Q: The target is a SPOR domain-containing protein from Arsenophonus: MVSQNNPANPSSMKSASVATERYFVQIGALSDQAKAAAWQQAVSKKLNTPGRIQPFNNIYRVQLGPFQNAKIAEQIQNKILIELNQSSIIINTK
The starting minibinder is: SMSLAELLDRAPGIKEMLELAFEQGKARQNLNWLESQFSEEEKREYPELAEHIDRMRKSGKDEALRIFDEFEDALRRIVEAERAAAAQ

Co-folded model of the target and the binder:
């Protein structure tokens, strides 16, 4: 017998206590925080998707997400390009 | 498409996205999008903008990011000149 029944342990359920991978779709960044927030909110409303502002150096990254996997992030990226003529980049964070 | 002033305001974010695009093998797609933001009239009036983008297409990541700084400087000079002309 190569394998045996192992009961589920905390290690096999580590996803419950460990952050899952999260994907964001970054559409741009601005140096003005209020403008970045307005941009993020407008796009999130149009696409009916959550979003956030991520400060980085002296800019405010405009991002959509979090998304559970890369396929969902790619679908959003394609929708942004087609509907808004907006480039974007997928970001994977933990 | 964006006005030149809006594009200048977004330039630091666009530079960061270009760097990320290089790391993902998507730089040409990103640069094609950037060039598409200019009207045909803007390309004729300010040919240096498309010329810088074409140089970035032919470059690796580090050189392209340096050329992006030149592109941003050119864009800034154009926007400042247009604002000065409008204030006369």
């Amino acid at each position: 017998m190569v394998s045996q029944n192992n009961p589920a342990n905390p290690s096999s359920m580590k996803s419950a206590s460990v952050a899952t991978e999260r994907y964001f779709v970054q559409i741009g960044a601005l140096s003005d925080q209020a403008k970045a927030a307005a941009w993020q909110q407008a796009v999130s409303k149009k696409l009916n998707t959550p979003g956030r502002i991520q400060p980085f150096n002296n800019i405010y990254r405009v991002q959509l997400g979090p998304f559970q996997n890369a396929k969902i992030a790619e679908q959003i990226q394609n929708k942004i390009l087609i509907e808004l003529n907006q480039s974007s980049i997928i970001i994977n964070t933990k | 498409s964006m006005s030149l002033a809006e594009l200048l305001d977004r330039a630091p974010g666009i530079k960061e996205m270009l760097e990320l695009a290089f790391e993902q093998g998507k730089a040409r797609q990103n640069l094609n999008w950037l060039e598409s933001q200019f009207s045909e009239e803007e390309k004729r009036e300010y040919p240096e903008l498309a010329e810088h983008i074409d140089r970035m297409r032919k470059s690796g990541k580090d050189e392209a990011l340096r050329i992006f700084d030149e592109f941003e400087d050119a864009l800034r000079r154009i926007v400042e000149a247009e604002r000065a002309a409008a204030a006369q």

A: All structures and binding effects here are computed, not measured.

Q: The binder's Asn30 grazes target Ser87, while its Trp33 packs on target Gln86 and Ser87 and hydrogen-bonds to the Asn85 backbone. What does Asn30His/Trp33Tyr do to the strength of the complex?

A: It is predicted to strengthen it, so this mutant becomes the parent sequence. Tyr33 keeps those contacts and also packs on target Asn85, while His30 brushes target Ser87, Ser88 and Ile89. Broader coverage of this polar stretch may help, through either change.

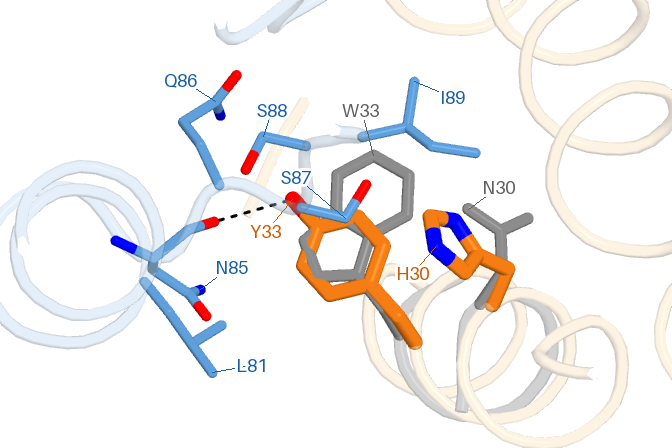
Asn30His/Trp33Tyr beside target Asn85 to Ile89, with old side chains gray, new ones orange and target residues blue. Throughout, dashed lines are the polar contacts of just the one model drawn; the discussion ignores those that don't recur across predictions.

Q: Binder Pro12 skims target Ser31 and Ile59. Binder Glu16 hydrogen-bonds to target Gln26, packs on Phe56 and forms a salt bridge with Arg61. Does Pro12Glu/Glu16Arg improve or worsen binding?

A: It greatly worsens predicted binding, leaving no reliable docking arrangement. Arg16 would put a positive charge against target Arg61, a likely cause.

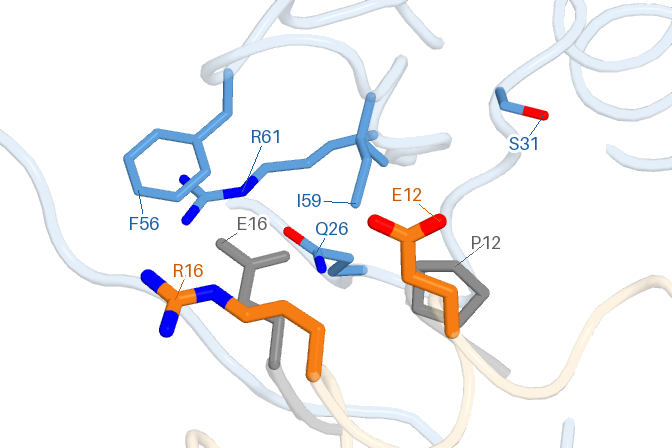
Pro12Glu/Glu16Arg with target Gln26, Ser31, Ile59 and Arg61.

Q: Binder Asp9 lightly touches target Leu30 and Lys35, and Glu16 pairs with target Arg61. Tell me what Asp9Ala/Glu16Gln does to affinity.

A: It lowers predicted affinity sharply. Gln16 still hydrogen-bonds to target Gln26 and packs nearby, but the salt bridge is gone, and Ala9 no longer reaches target Lys35. The lost negative charges probably matter.

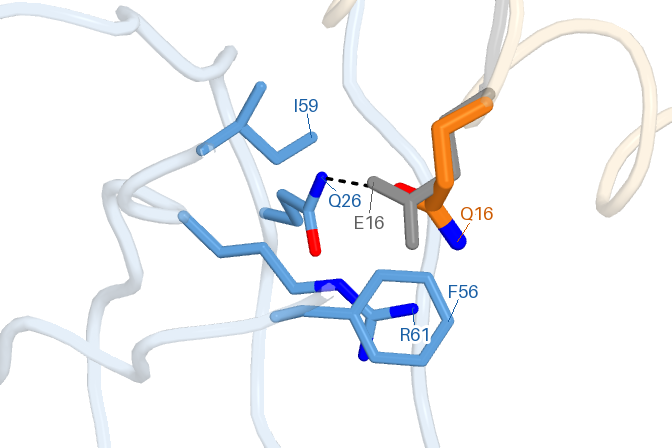
Glu16Gln among target Gln26, Phe56, Ile59 and Arg61.

Q: Binder Gln24 packs on target Ile89 and hydrogen-bonds to the Ile90 backbone; Tyr33 lies along target Asn85 to Ser87. Is Gln24Arg/Tyr33Trp worse at binding than the parent sequence?

A: No, it is predicted to be about equivalent, and the parent sequence stays. Arg24 preserves both contacts, suggesting that another long hydrogen-bond donor can serve. Trp33 loses the packing on target Asn85, while His30 gains a hydrogen bond to target Ser87.

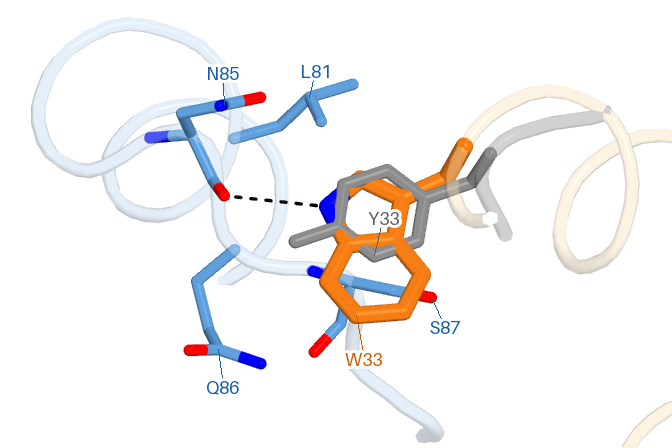
Tyr33Trp beside target Asn85, Gln86 and Ser87.

Q: Binder Gly13 grazes target Ala29, and Gln24 bonds to the backbone of target Ile90. Explain whether Gly13Thr/Gln24Phe gains or loses affinity.

A: It loses much of its predicted affinity, and its placement becomes uncertain. Phenylalanine's side chain cannot make that bond, and threonine may crowd a close approach.

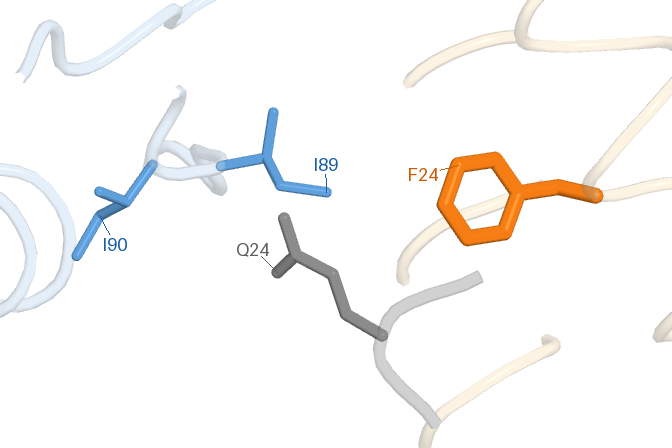
Gln24Phe, laid onto the earlier pose, near target Ile89 and Ile90.

Q: Binder Arg10 rests on target Leu30 and Trp39, and Gln24 on target Ile89. Does Arg10Met/Gln24Phe give better affinity than the parent sequence?

A: No, far poorer predicted affinity, with no convincing bound arrangement. Suspicion falls on Phe24, shared with the previous mutant, although neither tests it alone.

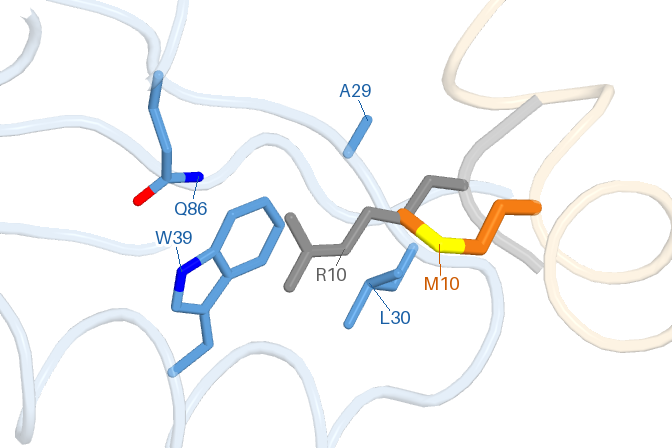
Arg10Met near target Leu30 and Trp39.

Q: What does Arg10Lys/Pro12Arg do to the complex? The old arginine packs on target Leu30 and Trp39, and the proline skims target Ser31 and Ile59.

A: It weakens the modelled complex. Lys10 keeps the same packing, and Arg12 only brushes target Ile59, so the contacts explain little. Extra positive charge may be unwelcome on a surface bearing target Lys35 and Arg61.

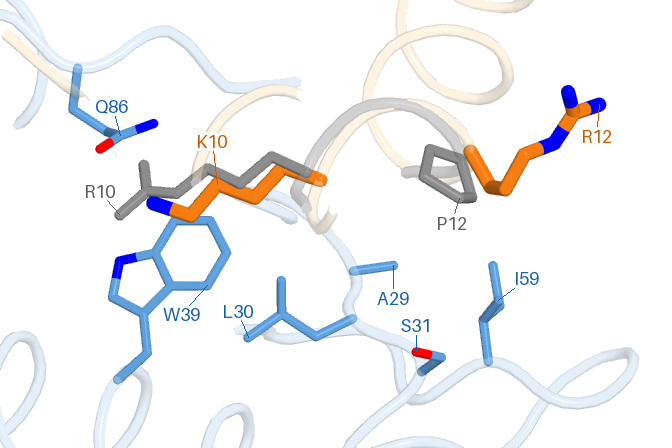
Arg10Lys/Pro12Arg with target Leu30, Ser31, Trp39 and Ile59.

Q: Binder Gly13 sits by target Ala29, and Leu20 packs on target Ile89. Can you tell me whether Gly13Ser/Leu20Gln improves or worsens binding?

A: It worsens predicted binding severely, and no dependable complex emerges. Serine may crowd the glycine's spot, or polar glutamine may suit the greasy isoleucine poorly.

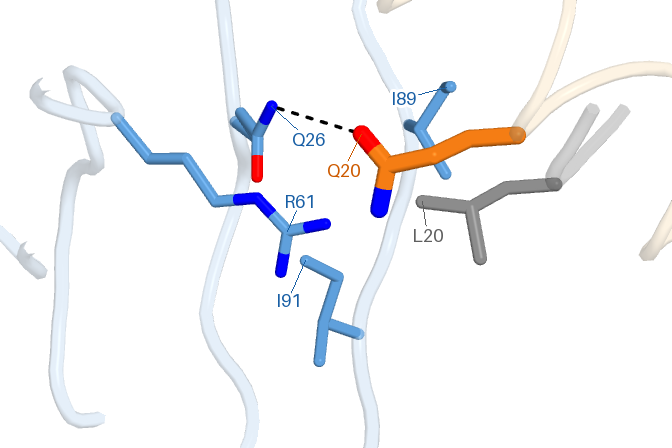
Leu20Gln near target Ile89 and Ile91.

Q: Binder Glu16 engages target Gln26 and Arg61, and Met17 lies on target Ile27, Ser88 and Ile89. Tell me what Glu16Asn/Met17Trp does to affinity.

A: It lowers computed affinity steeply, leaving the binder's position unresolved. Asparagine is shorter and uncharged, and rigid tryptophan may not fit where flexible methionine does.

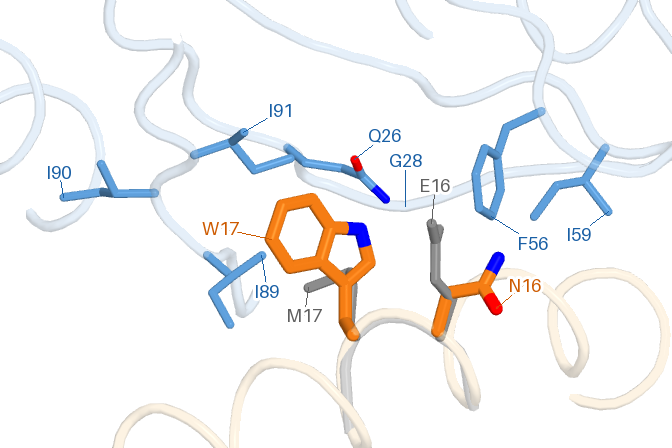
Glu16Asn/Met17Trp, laid onto the earlier pose, near target Gln26, Gly28 and Ile89.

Q: Binder Ala21 just reaches target Ile89, and Glu16 bridges to target Arg61. Is Glu16Ala/Ala21Gln worse at binding than the parent sequence?

A: Yes, it is predicted to be much worse, with no trustworthy placement. Ala16 can make neither the salt bridge nor the hydrogen bond. Every mutant replacing Glu16 has fared badly, though always with a second change.

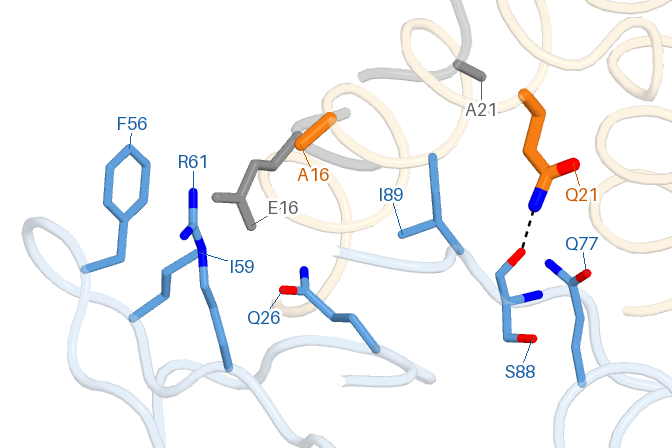
Glu16Ala/Ala21Gln with target Gln26, Arg61 and Ile89.

Q: Binder Arg10 packs on target Leu30 and Trp39, and Gln24 holds target Ile89 and Ile90. Explain whether Arg10Met/Gln24Leu gains or loses affinity.

A: It loses predicted affinity heavily. Met10 retains the packing, but Leu24 only grazes the two isoleucines. The missing hydrogen bond to the target backbone is the likelier cause.

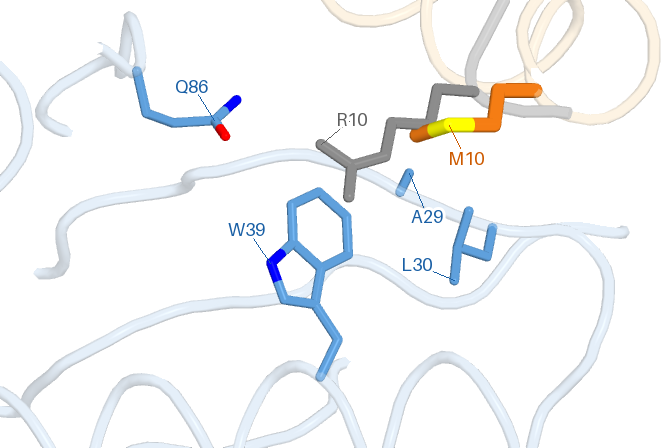
Arg10Met against target Leu30 and Trp39.

Q: Binder Glu6 has no steady target contact, while Arg10 lies on target Leu30 and Trp39. Does Glu6Asp/Arg10Asp give better affinity?

A: Yes, better predicted affinity, making this the parent sequence. Asp10 leaves target Trp39, still packs on Leu30 and hydrogen-bonds to the Ser31 backbone. Binder Asp9 bonds to target Ser31 through its own backbone, His30 bonds to target Ser87, and Asp6 brushes target Lys35. Swapping positive for negative charge near that lysine plausibly helps.

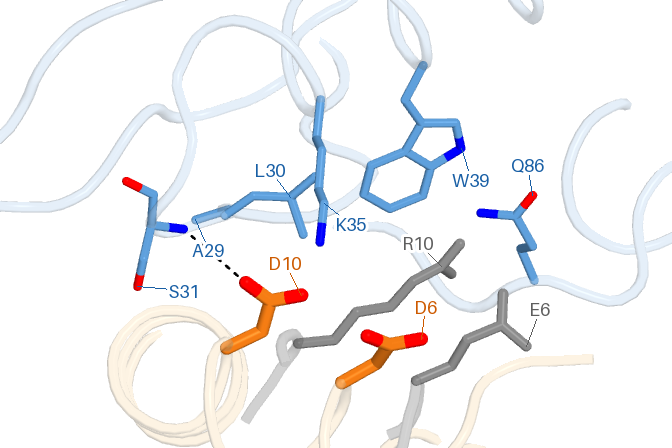
Glu6Asp/Arg10Asp with target Leu30, Ser31, Lys35 and Trp39.

Q: Binder Leu20 now packs on target Ile89 and Ile91, and Tyr33 on target Gln86 and Ser87. What does Leu20Ala/Tyr33Trp do to the strength of the complex?

A: It strengthens the predicted complex, and both changes carry forward. Ala20 keeps only target Ile89 and Trp33 only target Gln86, while Met17 regains packing on target Ser88. The smaller alanine might let the helix settle, but the contacts offer no clear explanation.

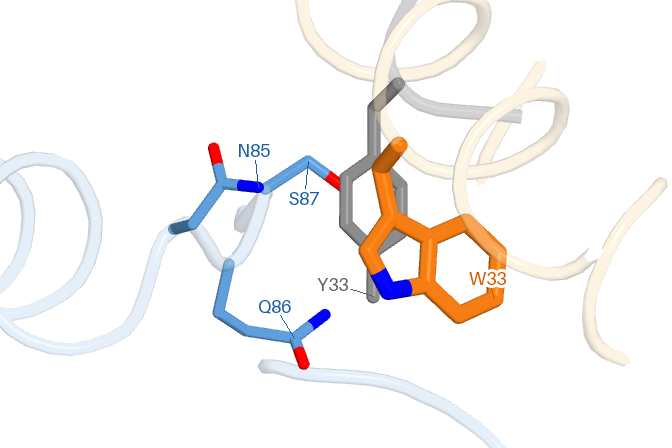
Tyr33Trp beside target Asn85, Gln86 and Ser87.

Q: Binder Ala21 grazes target Ile89; Phe38 and Ala50 make no lasting target contact. Does Ala21Thr/Phe38Leu/Ala50Arg improve or worsen binding?

A: It improves predicted binding and becomes the parent sequence. Thr21 packs on target Ile89, perhaps through its methyl group, as Met17 loses that contact. Leu38 and Arg50 stay off the interface but could contribute indirectly.

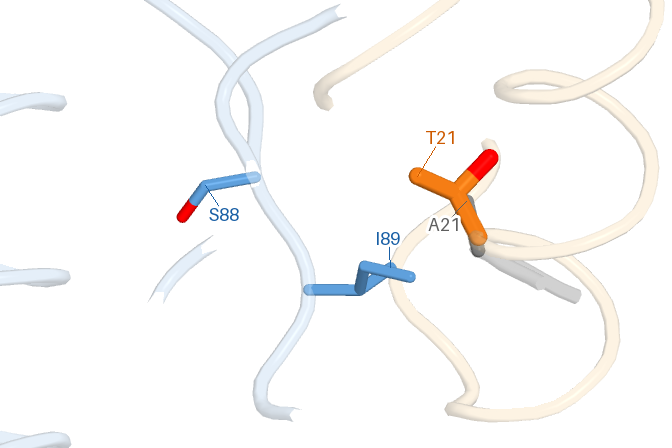
Ala21Thr beside target Ser88 and Ile89.

Q: Binder Asp9 and Asp10 both hydrogen-bond to target Ser31. Asp10 also packs on target Leu30 and now forms a salt bridge with Lys35. Tell me what Asp9Asn/Asp10Pro does to affinity.

A: It lowers predicted affinity greatly. Asn9 keeps its backbone bond, but Pro10 retains only the packing, and Glu16 loses its bond to target Gln26. Proline lacks the charge and may also distort the helix.

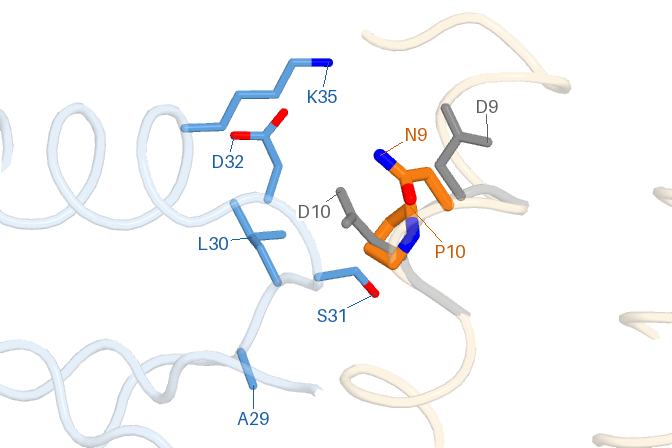
Asp9Asn/Asp10Pro with target Leu30, Ser31 and Lys35.

Q: Binder Gly13 skims target Ala29 and Ile59, His30 packs on and hydrogen-bonds to target Ser87, and Glu48 has no steady contact. Is Gly13Ala/His30Tyr/Glu48Lys worse than the parent sequence?

A: Yes, its predicted binding is far worse. Ala13 presses on target Ala29, Leu30 and Ile59, Tyr30 bonds to target Ser87 through its own backbone, and Lys48 stays clear. Glu16 loses its bond to target Gln26, and Trp33 its packing on target Gln86. Even a methyl at position 13 may wedge the helix away, though three changes blur the cause.

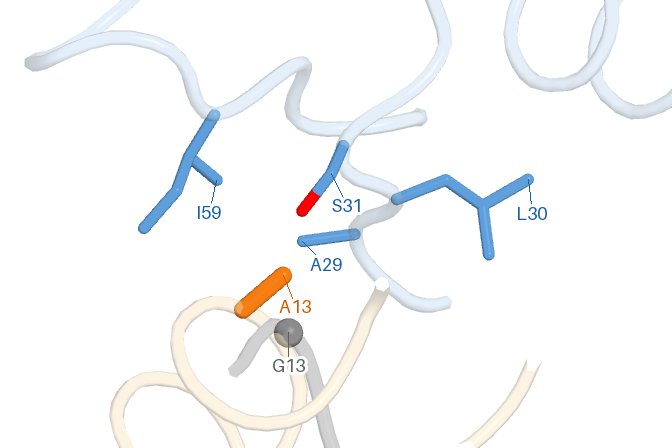
Gly13Ala against target Ala29, Leu30 and Ile59.

Q: Which design is best overall?

A: The one carrying Glu6Asp/Arg10Asp/Leu20Ala/Ala21Thr/Asn30His/Phe38Leu/Ala50Arg, with position 33 back to tryptophan. It has a confidently modelled interface and is predicted to bind far better than the start.

Its sequence is: SMSLADLLDDAPGIKEMLEATFEQGKARQHLNWLESQLSEEEKREYPELREHIDRMRKSGKDEALRIFDEFEDALRRIVEAERAAAAQ

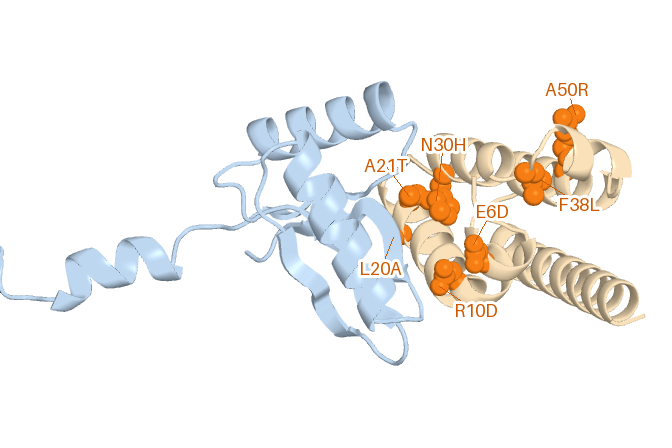
The final complex, with the target pale blue, the binder pale orange and side chains differing from the start as orange spheres.

Q: What does this target want from a binder?

A: The predictions favor two acidic anchors on the binder's first helix: Asp10 for target Lys35 and the Ser31 backbone, and Glu16 for target Arg61 and Gln26. Between them they favor glycine at 13, followed by flexible Met17 across target Gln26 to Gly28 and Ser88. Compact Ala20 and Thr21 cover target Ile89, and position 24 suits a long donor, glutamine or arginine, for the target's Ile90 backbone. On the second helix, His30 bonds to target Ser87, and tryptophan or tyrosine at 33 covers target Gln86.

Since changes always come in groups, individual roles remain inferences. With that caution, the predictions argue against replacing Glu16, any side chain at 13, proline at 10, added positive charge around 12, and hydrophobic residues at 24.